# Changes to a minibinder against an ASPIC/UnbV domain-containing protein

The target was an ASPIC/UnbV domain-containing protein from Chlamydiia.

Target sequence: MNINFNDLPWHDANLKYIHIDRSDPGNQDIVKILVEWPDGLASIIEFHDCYALKANMNFGIVANESILAAECLMDSDELNLIHSKWLKMGAKLKSLKCFSINTNSTNSTIDIFAKSYEIKDFHSE

Starting binder sequence: MSEFNLKTPSGIEIRLIVKESGDDPEVVNEVYDEDGELSVERLVGEEGREVLRDFLEAYEELTQ

The predicted pose of the binder on its target:
């Protein structure tokens, strides 16, 4: 069964890391995040075919990056701007989405503009 | 003849060609979509100039 991004238990999850892999741009445009869920299990979420990453992070507060909310947006002002620019160049971005994550403890924002994502179980062993 | 080429993270290929053969420039936009299907738009005159201007503006914003 497909799990909806919005239905994941984001509230009070912890964002542990962000990894950016653009080692081969055009063929490898991946953002990975490690999320520790409230039940103590963790997942790696890989975002594929990333067009942009917009992050405002606050590291001055020594606290876990506790997640307030996250959602997959099919329509947002920033997403519409990206679509508009590519359309002017003749390209329709039919599947591009904004995956938005907001933290509560550090008041950080992370917007990942990607075609798709995958969730993988993380085992610290 | 001026030519712009781009490839996107999802595999779209975009080519814009401006042919300056002594008459009004012809603007050709060739795009292979995510499924590999080609579309071609050929424009001359005011429509061509408008497409070229919009393309270059977007290209500059995306490639800075």
């Amino acid at each position: 069964m497909n799990i909806n991004f919005n239905d994941l238990p984001w509230h009070d999850a912890n964002l542990k890391y962000i990894h950016i892999d653009r080692s081969d741009p055009g063929n490898q445009d991946i953002v990975k995040i490690l999320v520790e869920w409230p039940d103590g299990l963790a997942s790696i979420i890989e975002f594929h075919d990333c067009y942009a990453l917009k992050a405002n992070m606050n590291f001055g507060i020594v606290a876990n990056e506790s997640i307030l909310a996250a959602e997959c947006l099919m329509d947002s002002d920033e997403l519409n701007l990206i679509h508009s620019k590519w359309l002017k160049m003749g390209a329709k971005l039919k599947s591009l989405k904004c995956f938005s994550i907001n933290t509560n403890s550090t008041n950080s924002t992370i917007d990942i503009f990607a075609k798709s994502y995958e969730i993988k179980d993380f085992h610290s062993e | 003849m001026s030519e712009f080429n781009l490839k996107t993270p999802s595999g779209i290929e975009i080519r814009l060609i401006v042919k300056e053969s002594g008459d009004d420039p012809e603007v050709v936009n060739e795009v292979y979509d995510e499924d590999g299907e080609l579309s071609v738009e050929r424009l001359v005159g005011e429509e061509g100039r408008e497409v070229l201007r919009d393309f270059l503006e977007a290209y500059e914003e995306l490639t800075q």

All structures and binding outcomes here were computed rather than measured.

## L6I

The first candidate changed L6, a residue in the binder's first strand that rested against target M89. L6I rendered the binder more potent at binding the target in the prediction, and it became the running best.

I6 kept the contact with M89 and also reached target W86. Isoleucine branches closer to the backbone than leucine, which generally suits a strand, and here that shape probably fitted the two hydrophobic target side chains better.

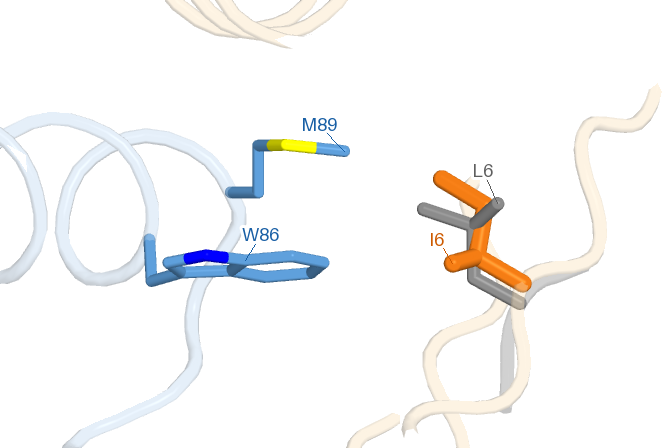
L6I, with the old side chain in gray, the new one in orange, and target W86 and M89 in blue. Only one of the repeated predictions is pictured each time, with dashes for its possible hydrogen bonds; the discussion ignores those that don't recur across predictions.

## F55M

F55, in the binder's helix, also lay against target M89. What F55M produced was weaker predicted binding, so it was not kept.

M55 still touched M89, but binder I6 lost that residue and binder I14 lost target A91. The rigid aromatic ring may have held the surrounding hydrophobic side chains in place better than a flexible methionine could.

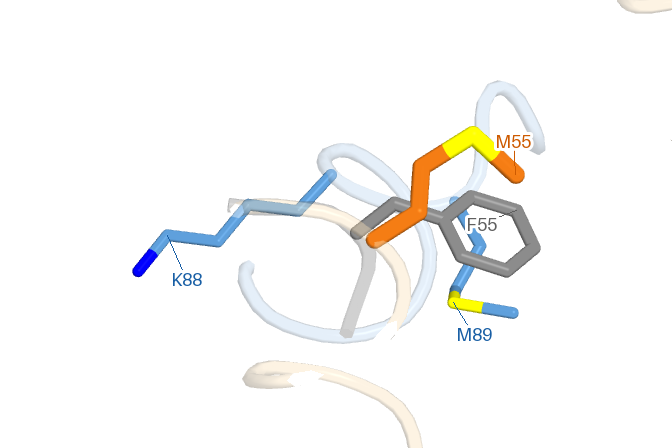
F55M beside target K88 and M89.

## T8Q

In the first strand, binder T8 hydrogen-bonded to target Y51 and nestled against both Y51 and W86. My reading of the prediction is that T8Q weakened binding.

Q8 made the same contacts, and binder L62 gained target I82. In the adjoining binder loop, however, P9 lost target C50 and S10 lost its hydrogen bond to target Y51. The longer side chain seems to have kept its own partners at its neighbours' expense.

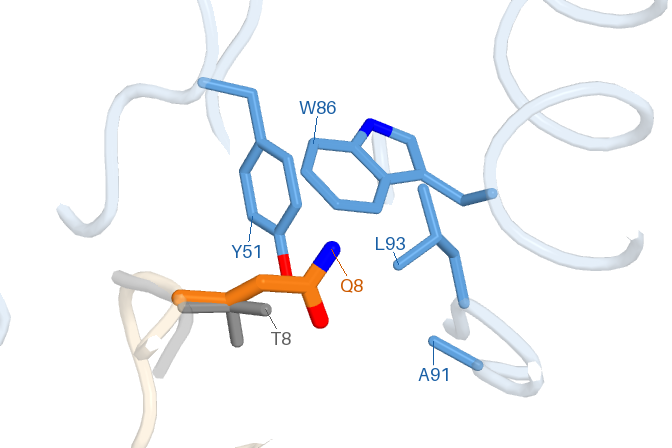
T8Q among target Y51, W86, A91 and L93.

## V31R

V31, in the binder's third strand, sat against target G90. Carrying V31R, the binder was predicted to be much weaker than the running best.

R31 stayed against G90 and added a hydrogen bond to its backbone, so the contacts alone did not explain the drop. One possibility is that confining a long, charged side chain cost more than the hydrogen bond returned.

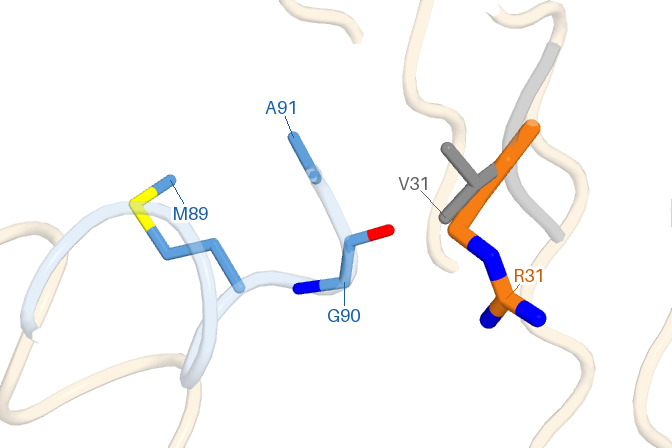
V31R next to target M89, G90 and A91.

## F55Q/Y59W

This candidate changed two binder helix residues, F55 and Y59, which both leaned on target M89. F55Q/Y59W rendered the binder far less potent in the prediction.

The complex could not be modelled reliably, leaving no new contacts to interpret. A polar glutamine may have removed hydrophobic cover from M89, or the tryptophan may have crowded it, but the two effects could not be separated.

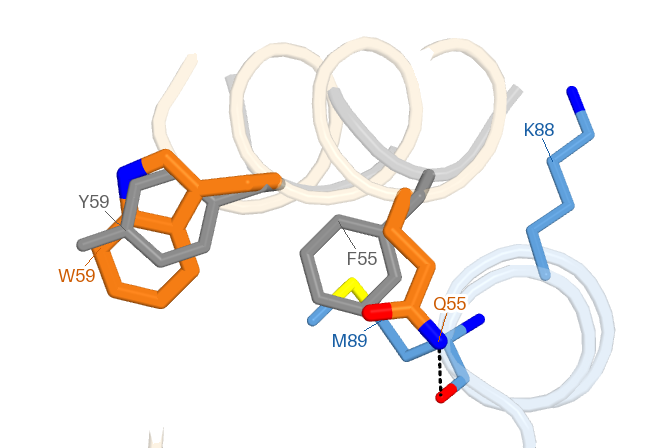
F55Q/Y59W with target K88 and M89.

## Y59I

Here binder Y59, in contact with target M89, was changed alone. The computed result of Y59I was weaker binding.

I59 still reached M89, so no lost partner accounted for the result. A smaller, beta-branched residue plausibly covered the methionine less fully or sat less comfortably in the helix.

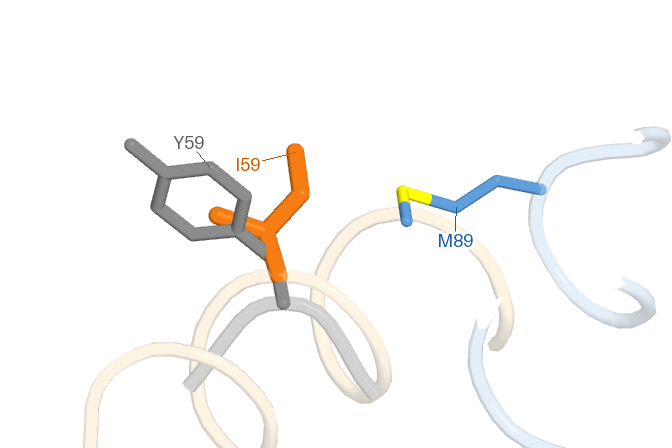
Y59I beside target M89.

## P9M/A58E

Binder loop residue P9 fitted against target D29, D49, C50 and Y51, while A58 in the helix faced target K85, K88 and M89. Going by the prediction, my guess is that P9M/A58E weakened binding.

Both positions kept their partners, with M9 adding target G26 and E58 forming a salt bridge to K88. Binder L62 also touched target M89. Binder S10, however, lost its contact with target D49 and its hydrogen bond to target Y51, and exchanged packing against target K115 for a hydrogen bond. Disturbing this loop may have outweighed the gains, although neither change was tested alone.

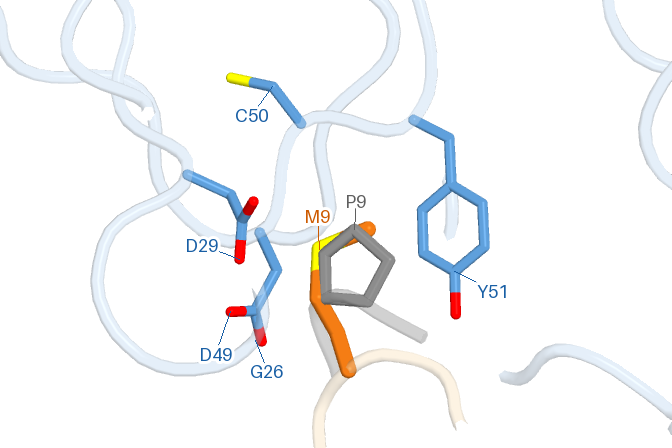
P9M with target G26, D29, D49, C50 and Y51.

## I14V/D35S

I14, in the binder's second strand, touched target W86, M89 and A91, and binder loop residue D35 formed a salt bridge with target K94. With I14V/D35S, the design was expected to be a weaker binder than the running best.

V14 reached only M89, and S35 had no lasting contact with the target. Binder S10 and L62 also slipped off target K115 and K85, respectively. Reduced hydrophobic contact, the missing charge pair, or both could have been responsible.

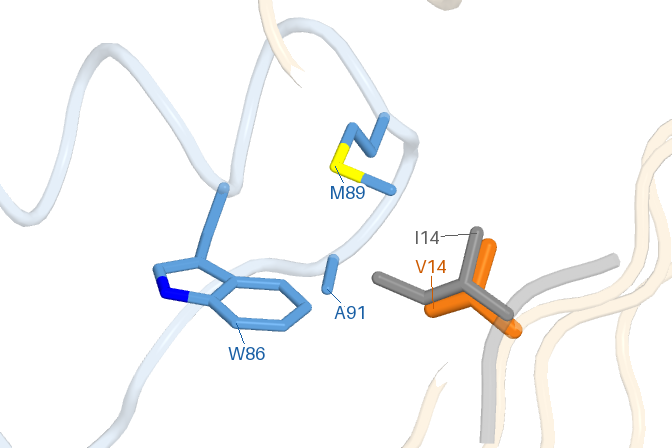
I14V near target W86, M89 and A91.

## P9K

This candidate changed only binder P9, the loop residue against target D29, D49, C50 and Y51. P9K left the binder far less potent at binding the target, as computed.

No dependable binding arrangement emerged. A lysine might look attractive beside two aspartates, but the compact shape and restricted backbone of proline probably mattered more than complementary charge.

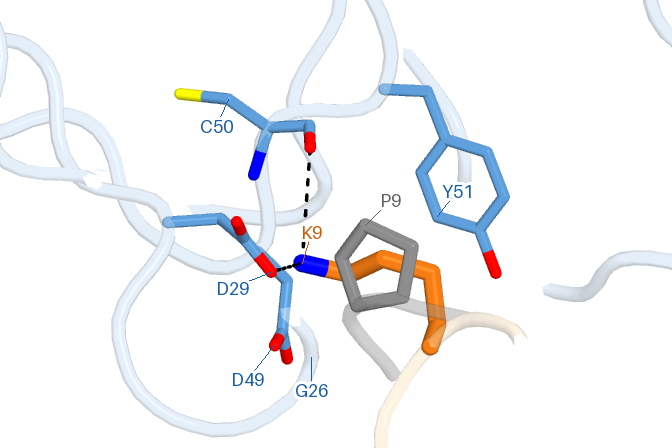
P9K with target G26, D29, D49, C50 and Y51.

## P25V/V51Y

Neither P25, in the binder's third strand, nor V51, in its helix, had a persistent contact with the target. What P25V/V51Y produced was much tighter predicted binding, and both changes joined L6I in the running best.

V25 still had no stable target partner, and the binder's new Y51 only grazed target K88, M89 and G90. Binder N29 gained a hydrogen bond to the backbone of target M89, while binder I6 lost M89 and binder I14 lost target A91. The tyrosine may have filled out the interface edge, and valine may have made a more regular strand than proline, which lacks a backbone NH. Neither change could be credited alone, and the contacts did not readily explain so large a gain.

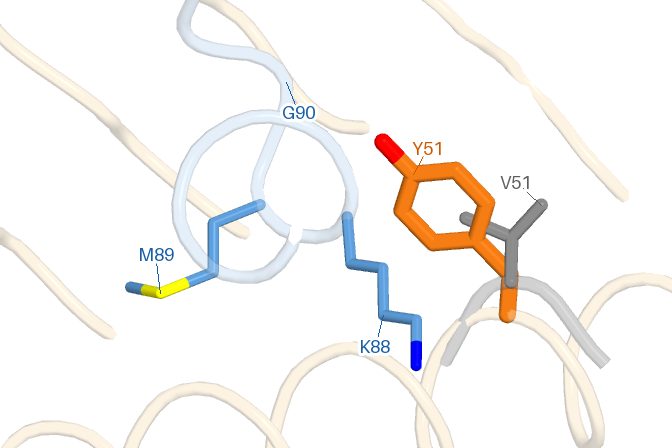
V51Y beside target K88, M89 and G90.

## L62M

In the new running best, L62 near the end of the binder's helix rested on target K85 and W86. I take the prediction to mean that L62M weakened binding.

M62 kept both partners and added target M89, while binder S10 settled against target Y51. These extra contacts did not explain the loss, though methionine's flexibility may have made it costlier to hold in place.

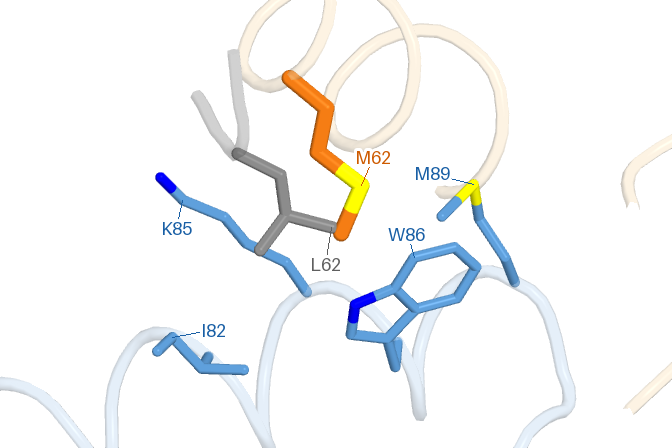
L62M among target I82, K85, W86 and M89.

## F55D

Binder F55, still against target M89, was next replaced with aspartate. Carrying F55D, the binder was modelled as far weaker than the running best.

D55 remained in contact with M89, and binder S10 and V31 gained packing against target Y51 and A91, respectively. The likely problem was a charge stripped of water in a hydrophobic spot, compounded by aspartate's poor fit to helices. That would agree with the milder loss from the nonpolar F55M.

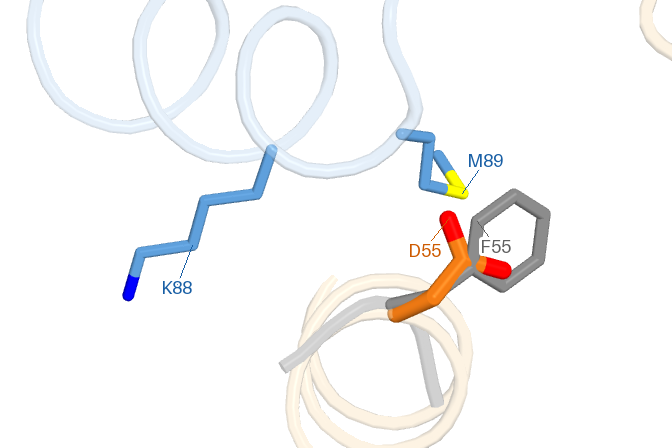
F55D beside target K88 and M89.

## P9F

This change put an aromatic ring in place of binder P9, which lay against target D29, D49, C50 and Y51. P9F rendered the binder much less potent in the prediction.

F9 kept D49 and Y51 but traded D29 and C50 for target L93 and L96. Binder T8 lost both its hydrogen bond and its packing with target Y51, and binder S10 came away from D49. Replacing proline with a bulky residue probably reshaped the loop.

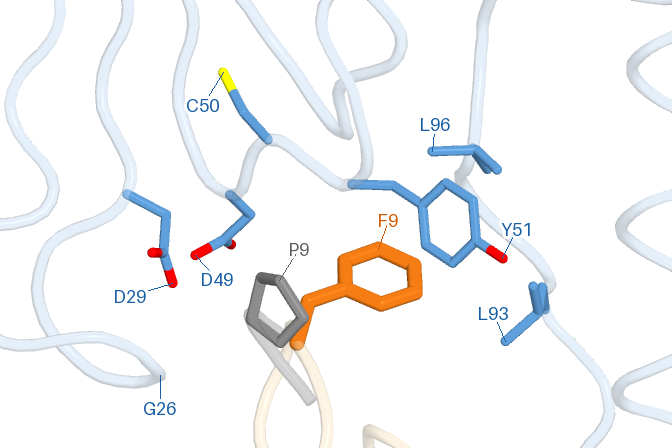
P9F with target residues including D29, D49, C50, Y51, L93 and L96.

## E61Q/L62K

On the binder's helix, E61 touched target K85, and L62 touched target K85 and W86. What came of E61Q/L62K was weaker computed binding.

Q61 only brushed K85 and K62 held no consistent contact, although binder S10 gained packing against target Y51. Together the changes removed a negative charge and added a positive one near a target lysine, while giving up a hydrophobic contact. Any of these could have contributed.

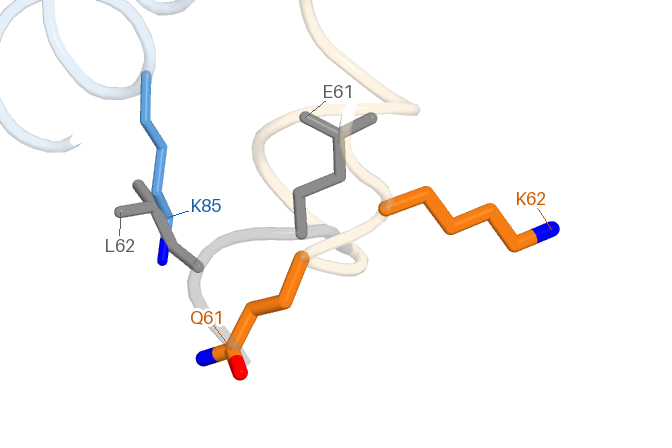
E61Q/L62K near target K85, with the old binder laid onto the new pose.

## N29W/L62W

Binder N29, in the third strand, hydrogen-bonded to the backbone of target M89, while binder L62 sat on target K85 and W86. My guess from the prediction is that N29W/L62W greatly weakened binding.

W29 lost the hydrogen bond and merely skimmed target G90. W62 kept the leucine's partners, and binder S10 gained packing against target Y51. The missing bond and the bulk of either tryptophan were all plausible causes.

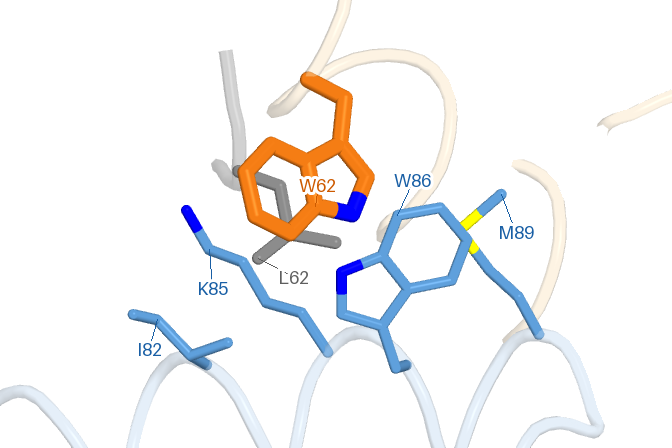
L62W among target I82, K85, W86 and M89.

## L62Y

Binder L62, against target K85 and W86, was then changed alone to tyrosine. With L62Y, the design was predicted to be a much weaker binder than the running best.

Y62 kept both contacts, reached target M89 and hydrogen-bonded to W86, none of which explained the drop. The site may have suited leucine's size and accommodated a large ring only with strain.

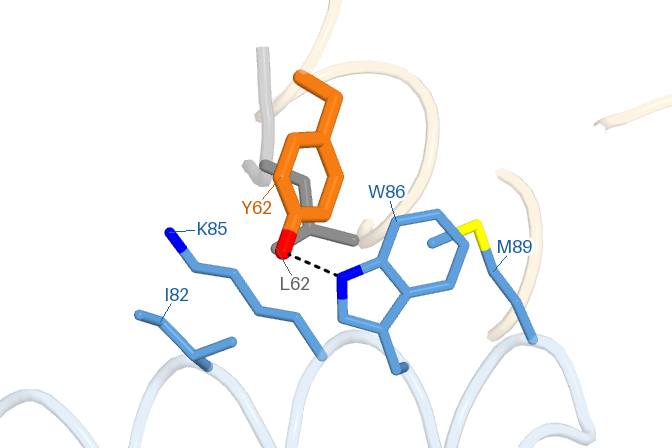
L62Y with target I82, K85, W86 and M89, with the old binder laid onto the new pose.

## D35E/A58M

Binder loop residue D35 paired with target K94, and binder helix residue A58 lay close against target K85, K88 and M89. D35E/A58M made the binder less potent, according to the prediction.

E35 preserved the salt bridge and M58 kept the alanine's partners. Binder V31 gained target A91, while binder E34 lost its packing against K94. The longer acid may have unsettled the loop, or methionine may have been too large for the space between the helices.

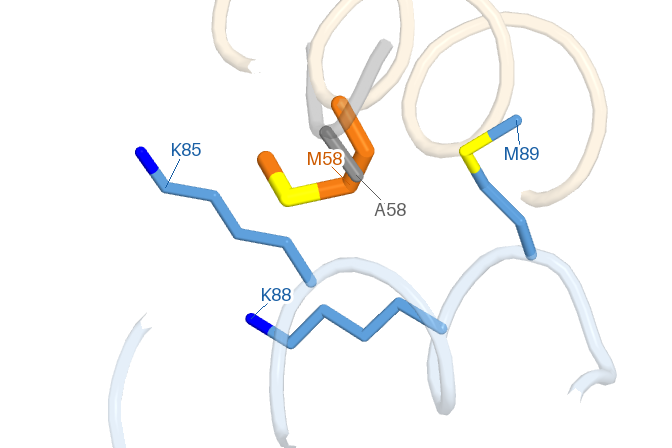
A58M facing target K85, K88 and M89.

## T8L/L62N

Binder T8 hydrogen-bonded to target Y51 and touched Y51 and W86, while binder L62 contacted target K85 and W86. What T8L/L62N produced was far weaker predicted binding.

L8 kept the packing but lost the hydrogen bond, and N62 kept its partners while bonding to the backbone of K85. Binder P9 gained a backbone hydrogen bond to target Y51 but lost target C50. Binder S10 lost target K115, and contact with target A91 passed from binder I12 to I14. The new bonds apparently did not make up for losing the threonine hydroxyl, the hydrophobic L62, or both.

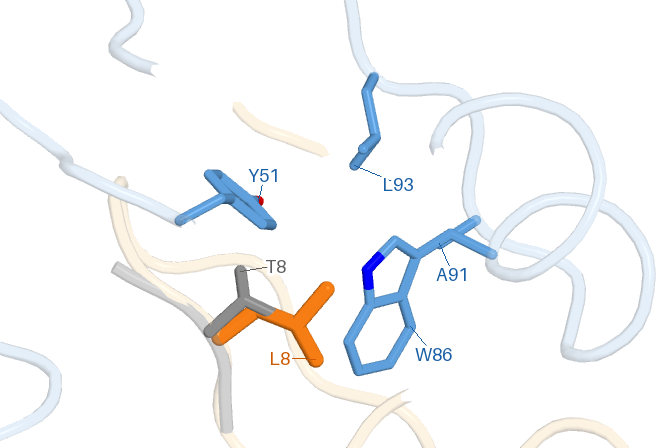
T8L among target Y51, W86, A91 and L93.

## L6I/P25V/V51Y

The best design overall carried L6I/P25V/V51Y. It was predicted to bind far better than the starting binder, with a confidently modelled interface.

Final binder sequence: MSEFNIKTPSGIEIRLIVKESGDDVEVVNEVYDEDGELSVERLVGEEGREYLRDFLEAYEELTQ

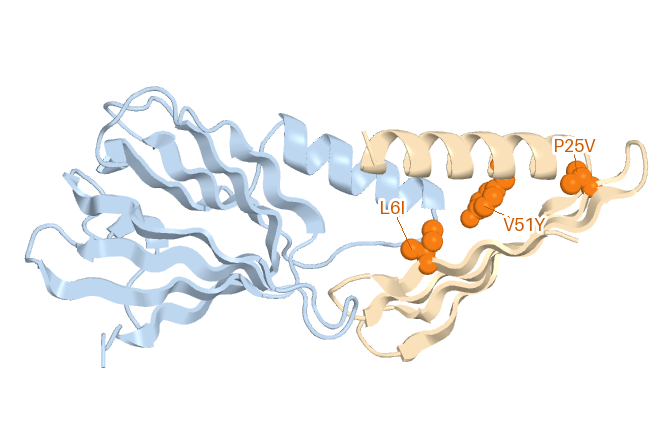
The whole final complex, with the target in pale blue, the binder in pale orange, and the side chains changed by L6I/P25V/V51Y as orange spheres.

The predictions favored a well-fitted hydrophobic surface around target W86 and M89. On the binder, that meant isoleucines at 6 and 14, aromatic F55 and Y59, and leucine at 62, with V31 against target G90. A small residue at 58 also seemed preferable, though that position and 14 were only changed alongside others. Binder V25 and Y51 were favored as a pair, accompanied by a hydrogen bond from binder N29 to the target backbone.

Around target D49 and Y51, the predictions favored keeping binder T8, P9 and S10, a proline flanked by small hydrogen-bonding residues. The best design also retained acidic binder residues at 34, 35 and 61, near target K115, K94 and K85, although their individual contributions were not isolated.

The changes to avoid, on these predictions, were replacing binder P9, putting arginine at 31 or aspartate at 55, and placing a large ring at 62. Several candidates gained a hydrogen bond or salt bridge and still lost predicted affinity, so an added contact was a poor reason to give up a side chain that already fitted.